# Mutating a nanobody against a ribosomal-protein-alanine N-acetyltransferase

The starting design was a 126-residue nanobody (VHH) modelled against ribosomal-protein-alanine N-acetyltransferase from Bacteroidota. Every structure and effect reported here came from computational prediction of the interface, not from measurement.

Target sequence: MNHIIVETERLWLKSITPAIINELFQTQTKDAIKAYLGLDDLGYDHYKDIYEKGVETHRLSIFVFLLVDKETDLPIGECGFHTWNATHRRAEVFYNMRNEAFKQKGLMREALKEVLAYGFTELNLHRVQALIAAENQPSLKLLQRYGFSFEGTMREDYLVEGKNEDSECYSLLKWEWENSKK

Starting nanobody: EVQLVESGGGLVQPGGSLRLSCAASGRTFYIYRMAWYRQAPGKGRELVAGIRRGGITTYADSVKGRFTISRDNAKNTLYLQMNSLRPEDTAVYYCAALVLIPIPGRGRIYIALDYWGQGTLVTVSS

Predicted complex (target, then binder):
Amino acid sequence: MNHIIVETERLWLKSITPAIINELFQTQTKDAIKAYLGLDDLGYDHYKDIYEKGVETHRLSIFVFLLVDKETDLPIGECGFHTWNATHRRAEVFYNMRNEAFKQKGLMREALKEVLAYGFTELNLHRVQALIAAENQPSLKLLQRYGFSFEGTMREDYLVEGKNEDSECYSLLKWEWENSKK
Amino acid sequence: EVQLVESGGGLVQPGGSLRLSCAASGRTFYIYRMAWYRQAPGKGRELVAGIRRGGITTYADSVKGRFTISRDNAKNTLYLQMNSLRPEDTAVYYCAALVLIPIPGRGRIYIALDYWGQGTLVTVSS
């Protein structure tokens, strides 16, 4: 399988594209896919659902960077884009640190720096959006660090454990990202 | 363009030792890392040990202290010395090479090419 790798200080950011997802699910066992992507059963079910619904529809394309720790060679999380609108050059960023031993060490901050750079330069995005829970302080600090602007509350945006929950909408524009690099 | 051929597998008793070899041929510049993976019946493929350019090694917790990865650059050969073998080490062992091709003008962005051997069976049983 061919993919792009972006190097950071402590990580390899290994691209996981629709083609790679298709090949994994067409050729590998569940256990192999879980090991490759660093997933528990819930994460596996999520990727299986993406695969079964078609990863390259007009609305469902994703681009994932798998965070691989350089010292252990283990997949420890993910950071990428989904909810593409190619016409308007926008996508939503998502991230998840799956390995508790690697949390709170600045690794997602290190990865997001390069993922945003890749999105704005190599993927030609204009706008990157993030939706977070209001109480998610680690994510808020991460978004503020990279200059995301608060746009408002999306009222009752998600159904979580039987409750309709708000999302806080943040965004970053390409020219804002470029200006912060000065 | 890189061909990997494993050898040295076989049947061994618990507590025994084997040395696996992987001969790399073809165009071998820009190999960043070579590694041994294994796949037990009905299980996913897992990293056993890796050795990067510069000699830095990594090991799965299950094999630390028992297995040693090494590389002979003159012979273009990767080795895995497996000591104190256990029945749970039974698997097909694969040699892998990660080749990173830099994209000109793009600094830390690479095209990654994974190459795999055909595998060699290691069976640990009495």

Residues were numbered sequentially along each chain, without an antibody numbering scheme. The binder's CDR3 loop lay along the target's first strand, where R108, Y110 and A112 made backbone hydrogen bonds with target E7, I5 and H3, respectively. Binder I109 rested on the target's helical residues Y118 and E122, and binder R106 formed a salt bridge with E122. Binder Y32 and L100 covered target W12, while binder R33 and framework L47 met target loop residue D73, R33 through a salt bridge.

Each trial was compared with the parent sequence, meaning the best design up to that point. All mutations were in the binder.

## CDR3 along the target's first strand

Trial 1 made D114L in CDR3, where the aspartate had only grazed target M1, H3 and K14. The mutation was predicted to be neutral and was not kept. The leucine brushed target N2, and binder Y32 gained a hydrogen bond to target W12. Neither side chain at 114 seemed engaged enough to matter.

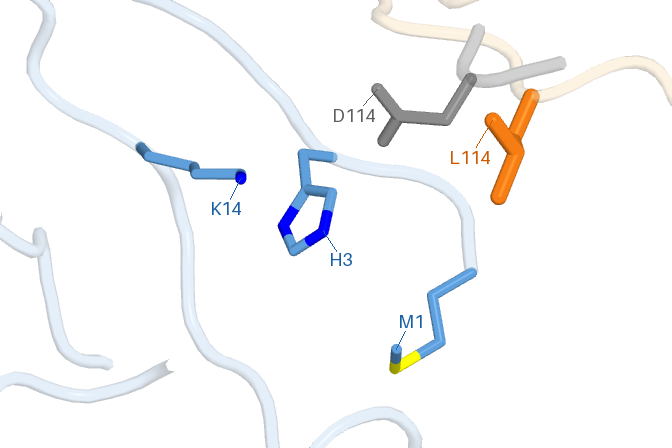
D114L near target M1, H3 and K14, with the old side chain in gray, the new one in orange and target residues in blue. The close-ups each come from a single predicted structure, whose polar contacts are dashed; the text goes by what most predictions agree on, which may be fewer bonds.

Trial 2 made A112E. Besides its backbone bond, the alanine had packed against target H3 and I5. Predicted binding was stronger, and A112E entered the parent sequence. The glutamate kept those contacts and added a salt bridge to target K14, the likely source of the gain.

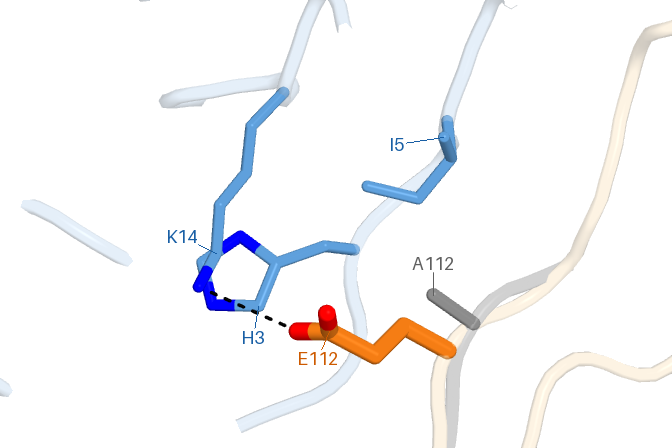
A112E with target H3, I5 and K14.

Trial 3 combined R33L in CDR1 with L113T in CDR3. In this parent, R33 had no stable target contact, and L113 only brushed target N2. The pair ranked about level and was dropped. L33 stayed clear of the target and T113 still skimmed N2, while binder Y110 lost packing against target I5. Both mutated positions appeared peripheral in this pose.

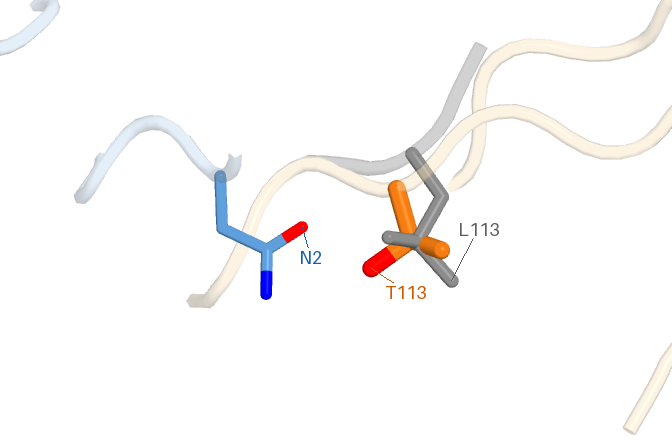
L113T beside target N2.

Trial 4 tested R108Y. The arginine had bonded to the backbone of target E7 and packed against that residue, while lying near the like charge of target K70. The design ranked lower, so R108 stayed. Tyrosine preserved the backbone bond but lost the packing, which in this parent may have outweighed any relief from charge repulsion.

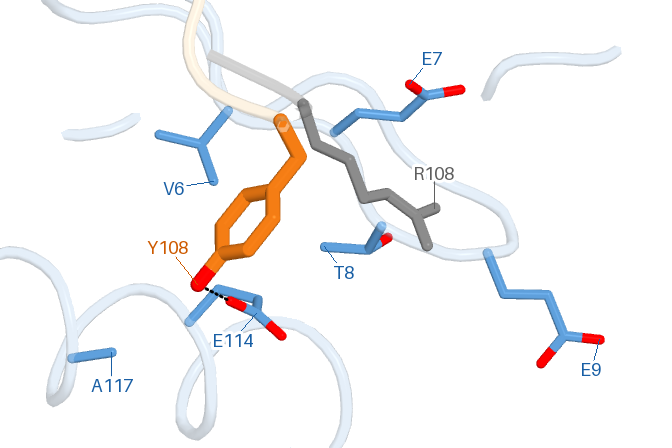
R108Y among target V6, E7, T8, E9, E114 and A117.

## CDR1 and the CDR3 contacts with the target helix

Trial 5 introduced T28I and F29Y at CDR1 positions that had no lasting contact with the target. Together they were predicted to be beneficial, and both were carried forward. I28 remained out of contact, whereas Y29 packed against target E7 and hydrogen-bonded to it. Binder Y110 lost packing with target I5. The added hydroxyl, a suitable partner for glutamate, offered a plausible explanation, although F29Y was not tested alone.

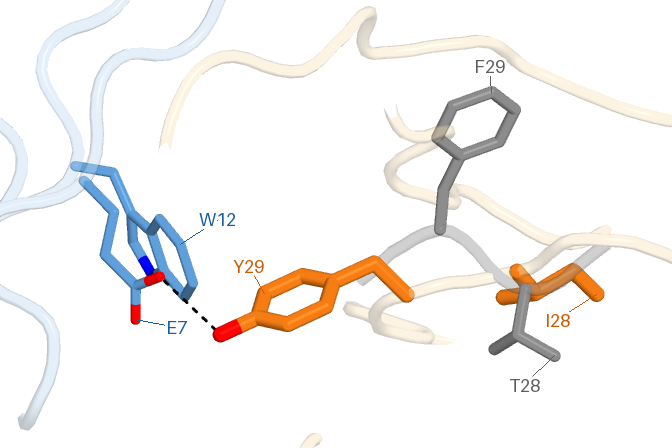
F29Y and T28I with target E7 and W12, the old binder laid onto the new pose.

Trial 6 paired R106E with I109N. R106 had packed against target E122 and formed a salt bridge with it, and I109 had lain across target Y118 and E122. Predicted binding was far weaker, and the parent sequence stood. E106 made no stable contact, and N109 only skirted target I5, V6, Y118 and E122. A new salt bridge from binder R108 to target E7 and renewed packing of binder Y110 against target I5 did not compensate. Placing an acid near E122 and a polar group in a packing site could both have contributed.

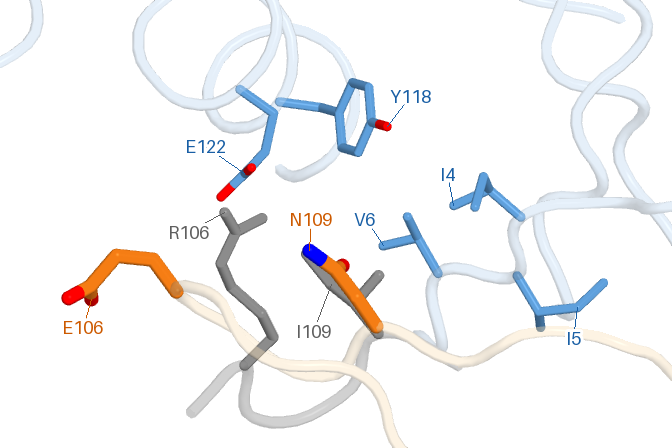
I109N and R106E with target I4, I5, V6, Y118 and E122.

Trial 7 made Y32R, R53H and I109L. Y32 now rested against target D73, R53 in CDR2 had no regular partner, and I109 sat on target Y118 and E122. The set was predicted to be neutral and was not adopted. R32 packed against target W12 and formed a salt bridge with D73, as did binder R33, but R32 also approached the positive target K14. H53 grazed target K70 and E71, and L109 kept the helix contacts while adding target V6. Attraction and repulsion may have offset each other, and leucine appeared acceptable at 109.

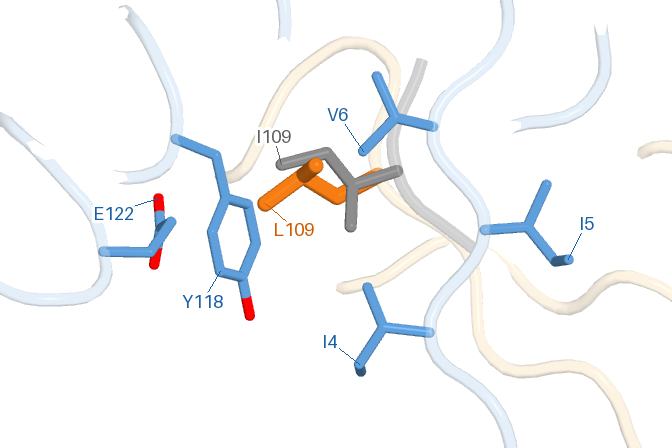
I109L with target I4, I5, V6, Y118 and E122.

## Around target W12, K14 and D73

Trial 8 combined Y32N with E112D. Y32 had leaned on target D73, and E112 had contacted target H3 and I5 while bridging to K14. The pair was expected to hurt binding and was discarded. N32 hardly reached D73. D112 kept its packing and added hydrogen bonds to H3 but lost the salt bridge. Aspartate, one methylene shorter, probably could not reach K14, though the lost packing at 32 may also have mattered.

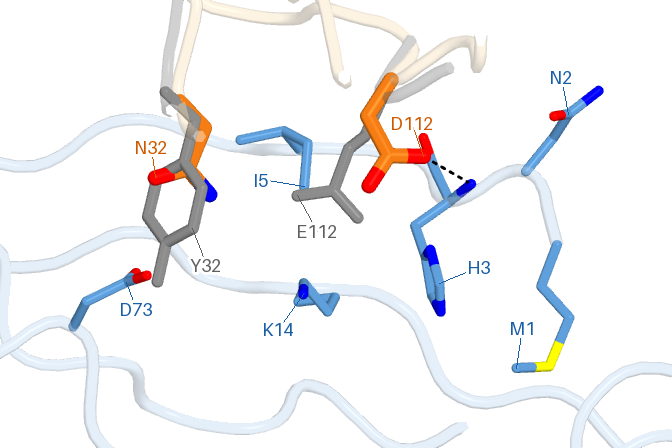
E112D and Y32N with target M1, N2, H3, I5, K14 and D73.

Trial 9 made Y32L, L113I and D114L. In the parent, Y32 packed against target D73 and L113 against target N2, while D114 had no stable contact. The design ranked higher, and all three mutations joined the parent sequence. L32 packed against target W12, I113 only grazed N2, and L114 stayed free. Binder R33 regained its salt bridge with D73. Leucine plausibly suited the tryptophan's nonpolar face and left D73 open to R33. The earlier neutral result for D114L fitted that reading, but the contributions were not separated.

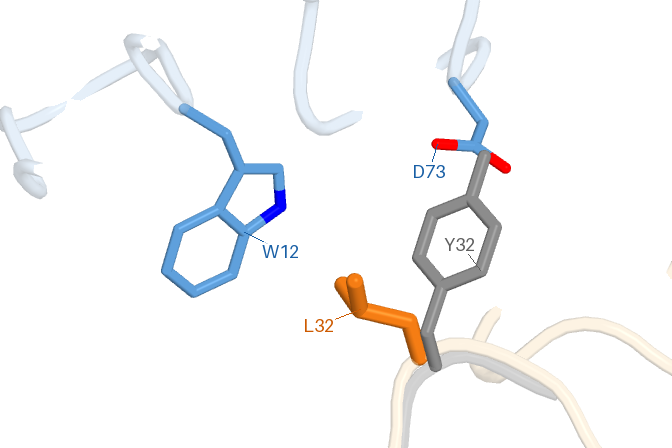
Y32L with target W12 and D73.

Trial 10 made E112A, replacing the glutamate that touched target H3, I5 and K14 with the original residue. The reversion was predicted to be strongly deleterious, and E112 was retained. Alanine held the backbone bond to H3 and the packing against I5, but lost the H3 packing and the K14 salt bridge. Together with trials 2 and 8, this suggested that the site favored an acid long enough to reach the lysine.

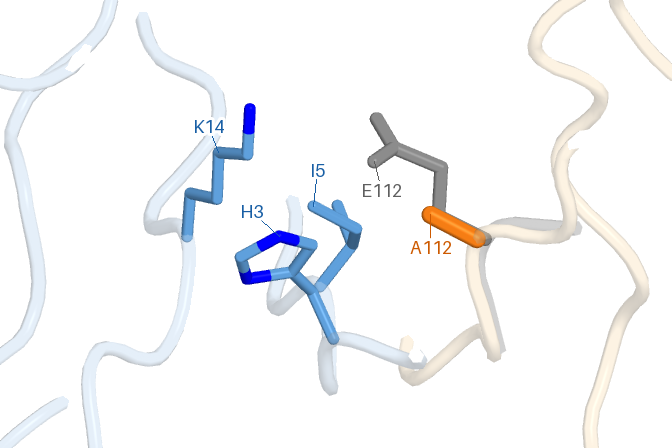
E112A with target H3, I5 and K14.

## The flanks of the CDR3 strand

Trial 11 combined R106K with R108Y. R106 had formed a salt bridge with target E122, and R108 had packed against target E7 and hydrogen-bonded to its backbone. Predicted binding was essentially unchanged, so neither mutation was kept. K106 preserved the salt bridge and packed against E122, suggesting that either positive residue could serve. Y108 kept the backbone pairing with E7, gave up the other E7 contacts and packed against target V6. That packing, the lysine or the changed parent might explain the difference from trial 4.

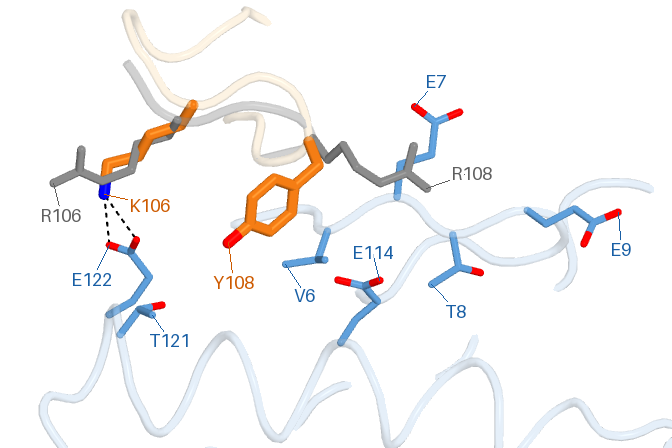
R108Y and R106K with target V6, E7, T8, E9, E114, T121 and E122.

Trial 12 tested I113V, where the isoleucine had lightly touched target N2. The variant ranked alongside the parent sequence and was set aside. Valine made no stable contact, so the touch on N2 had probably contributed little.

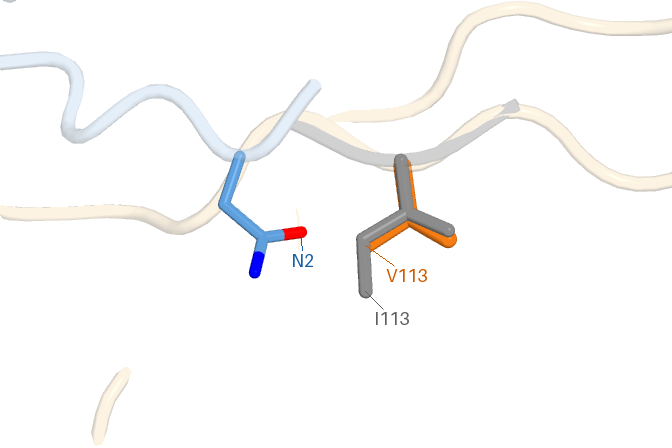
I113V beside target N2.

## CDR2 and the target loop around T72

Trial 13 made R52Y. The arginine had hydrogen-bonded to the backbone of target T72 and packed against target D73. Predicted binding was weaker, and R52 stayed. Tyrosine only brushed D73, and binder R33 lost its salt bridge there, although binder Y110 gained a hydrogen bond to target E7. This acidic loop probably suited a flexible, positive hydrogen-bond donor better than a neutral ring.

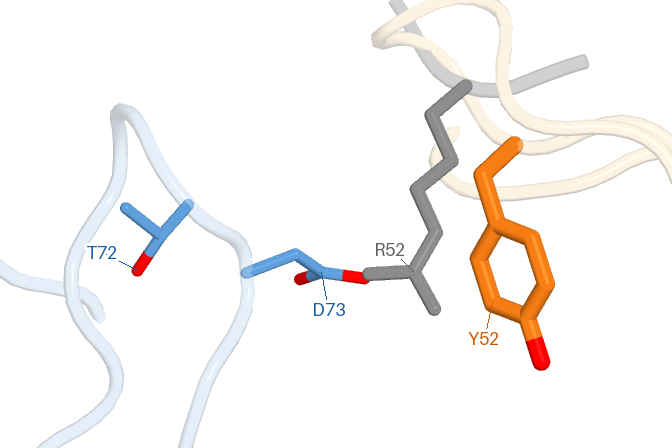
R52Y with target T72 and D73.

Trial 14 introduced R53H and I56T at CDR2 positions without stable target contacts. The pair was expected to help, and both mutations passed into the parent sequence. Neither new residue engaged the target, so the contacts did not explain the gain.

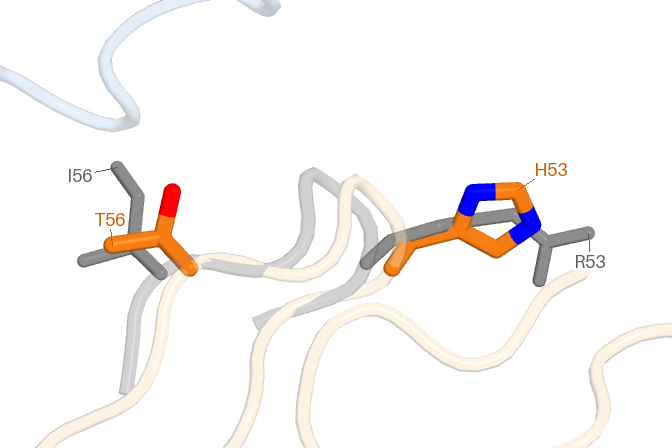
R53H and I56T, with no target residue close enough to be drawn.

## Target E7 and the CDR3 loop

Trial 15 paired Y29K with Y110R. Y29 had packed against and hydrogen-bonded to target E7, and Y110 had paired with the backbone of target I5. The design ranked far lower, and both tyrosines were retained. K29 lost contact with the target, and binder Y30 came off target W12. R110 kept the backbone bond and formed a salt bridge with E7. Elsewhere, binder R52 gained hydrogen bonds to the backbones of target K70 and E71, and binder R108 bridged to target E114. The loss of aromatic packing in CDR1 may have outweighed these polar gains, though neither mutation was isolated.

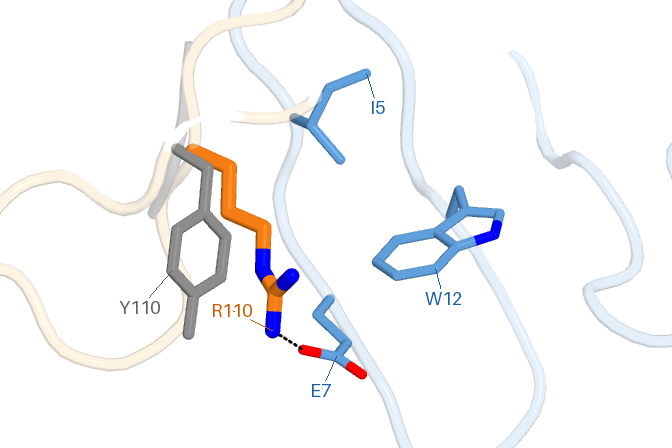
Y110R with target I5, E7 and W12.

Trial 16 made G105D at a CDR3 glycine with no persistent target contact. It was predicted to be neutral and was not carried forward. The aspartate also stayed clear of the target, which probably explained the tolerance. Binder R108 gained a salt bridge with target E114 and lost a hydrogen bond to the backbone of target E7.

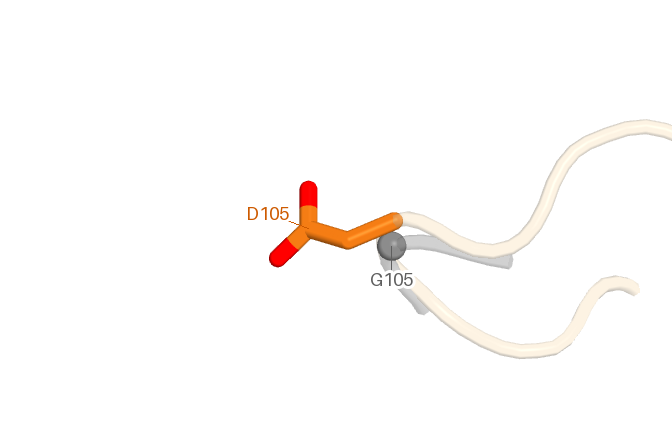
G105D, with no target residue near enough to be drawn.

## The whole interface

The best design was the parent sequence established in trial 14, carrying T28I, F29Y, Y32L, R53H, I56T, A112E, L113I and D114L. It ranked far higher than the starting design, and its interface was predicted with moderate confidence.

Final nanobody: EVQLVESGGGLVQPGGSLRLSCAASGRIYYILRMAWYRQAPGKGRELVAGIRHGGTTTYADSVKGRFTISRDNAKNTLYLQMNSLRPEDTAVYYCAALVLIPIPGRGRIYIEILYWGQGTLVTVSS

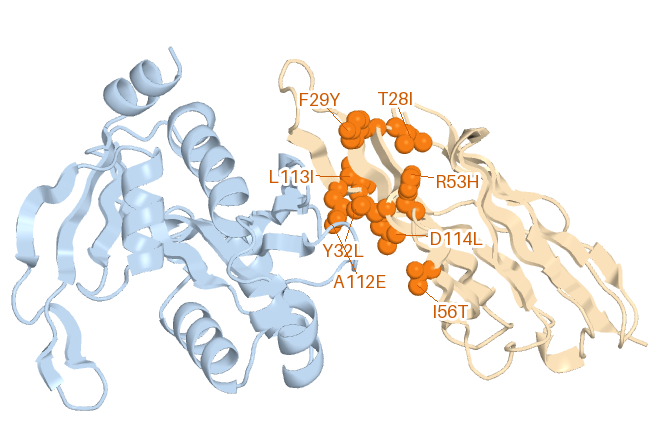
The final complex, with the target in pale blue, the binder in pale orange and side chains that differ from the start as orange spheres.

The predictions favored a CDR3 whose backbone at 108, 110 and 112 paired with target E7, I5 and H3. The clearest side-chain preference was glutamate at binder 112, within reach of target K14. Against target Y118 and E122, combined mutations pointed to a positive residue at 106 (arginine or lysine) and an aliphatic one at 109 (isoleucine or leucine).

Around target T72 and D73, the predictions favored binder R52, accompanied by R33. Target W12 was covered by binder Y30, L32 and L100, and target E7 was met by binder Y29, although the evidence for 29 and 32 came only from combined mutations. Binder positions 105, 113 and 114 tolerated the substitutions tried.

The predictions argued against shortening E112, placing tyrosine at 52 and, less consistently, placing tyrosine at 108. They strongly disfavored an acid at 106 together with asparagine at 109, and replacing both Y29 and Y110 with positive residues. New salt bridges or hydrogen bonds did not ensure stronger predicted binding when established packing or charge pairs were lost along the way.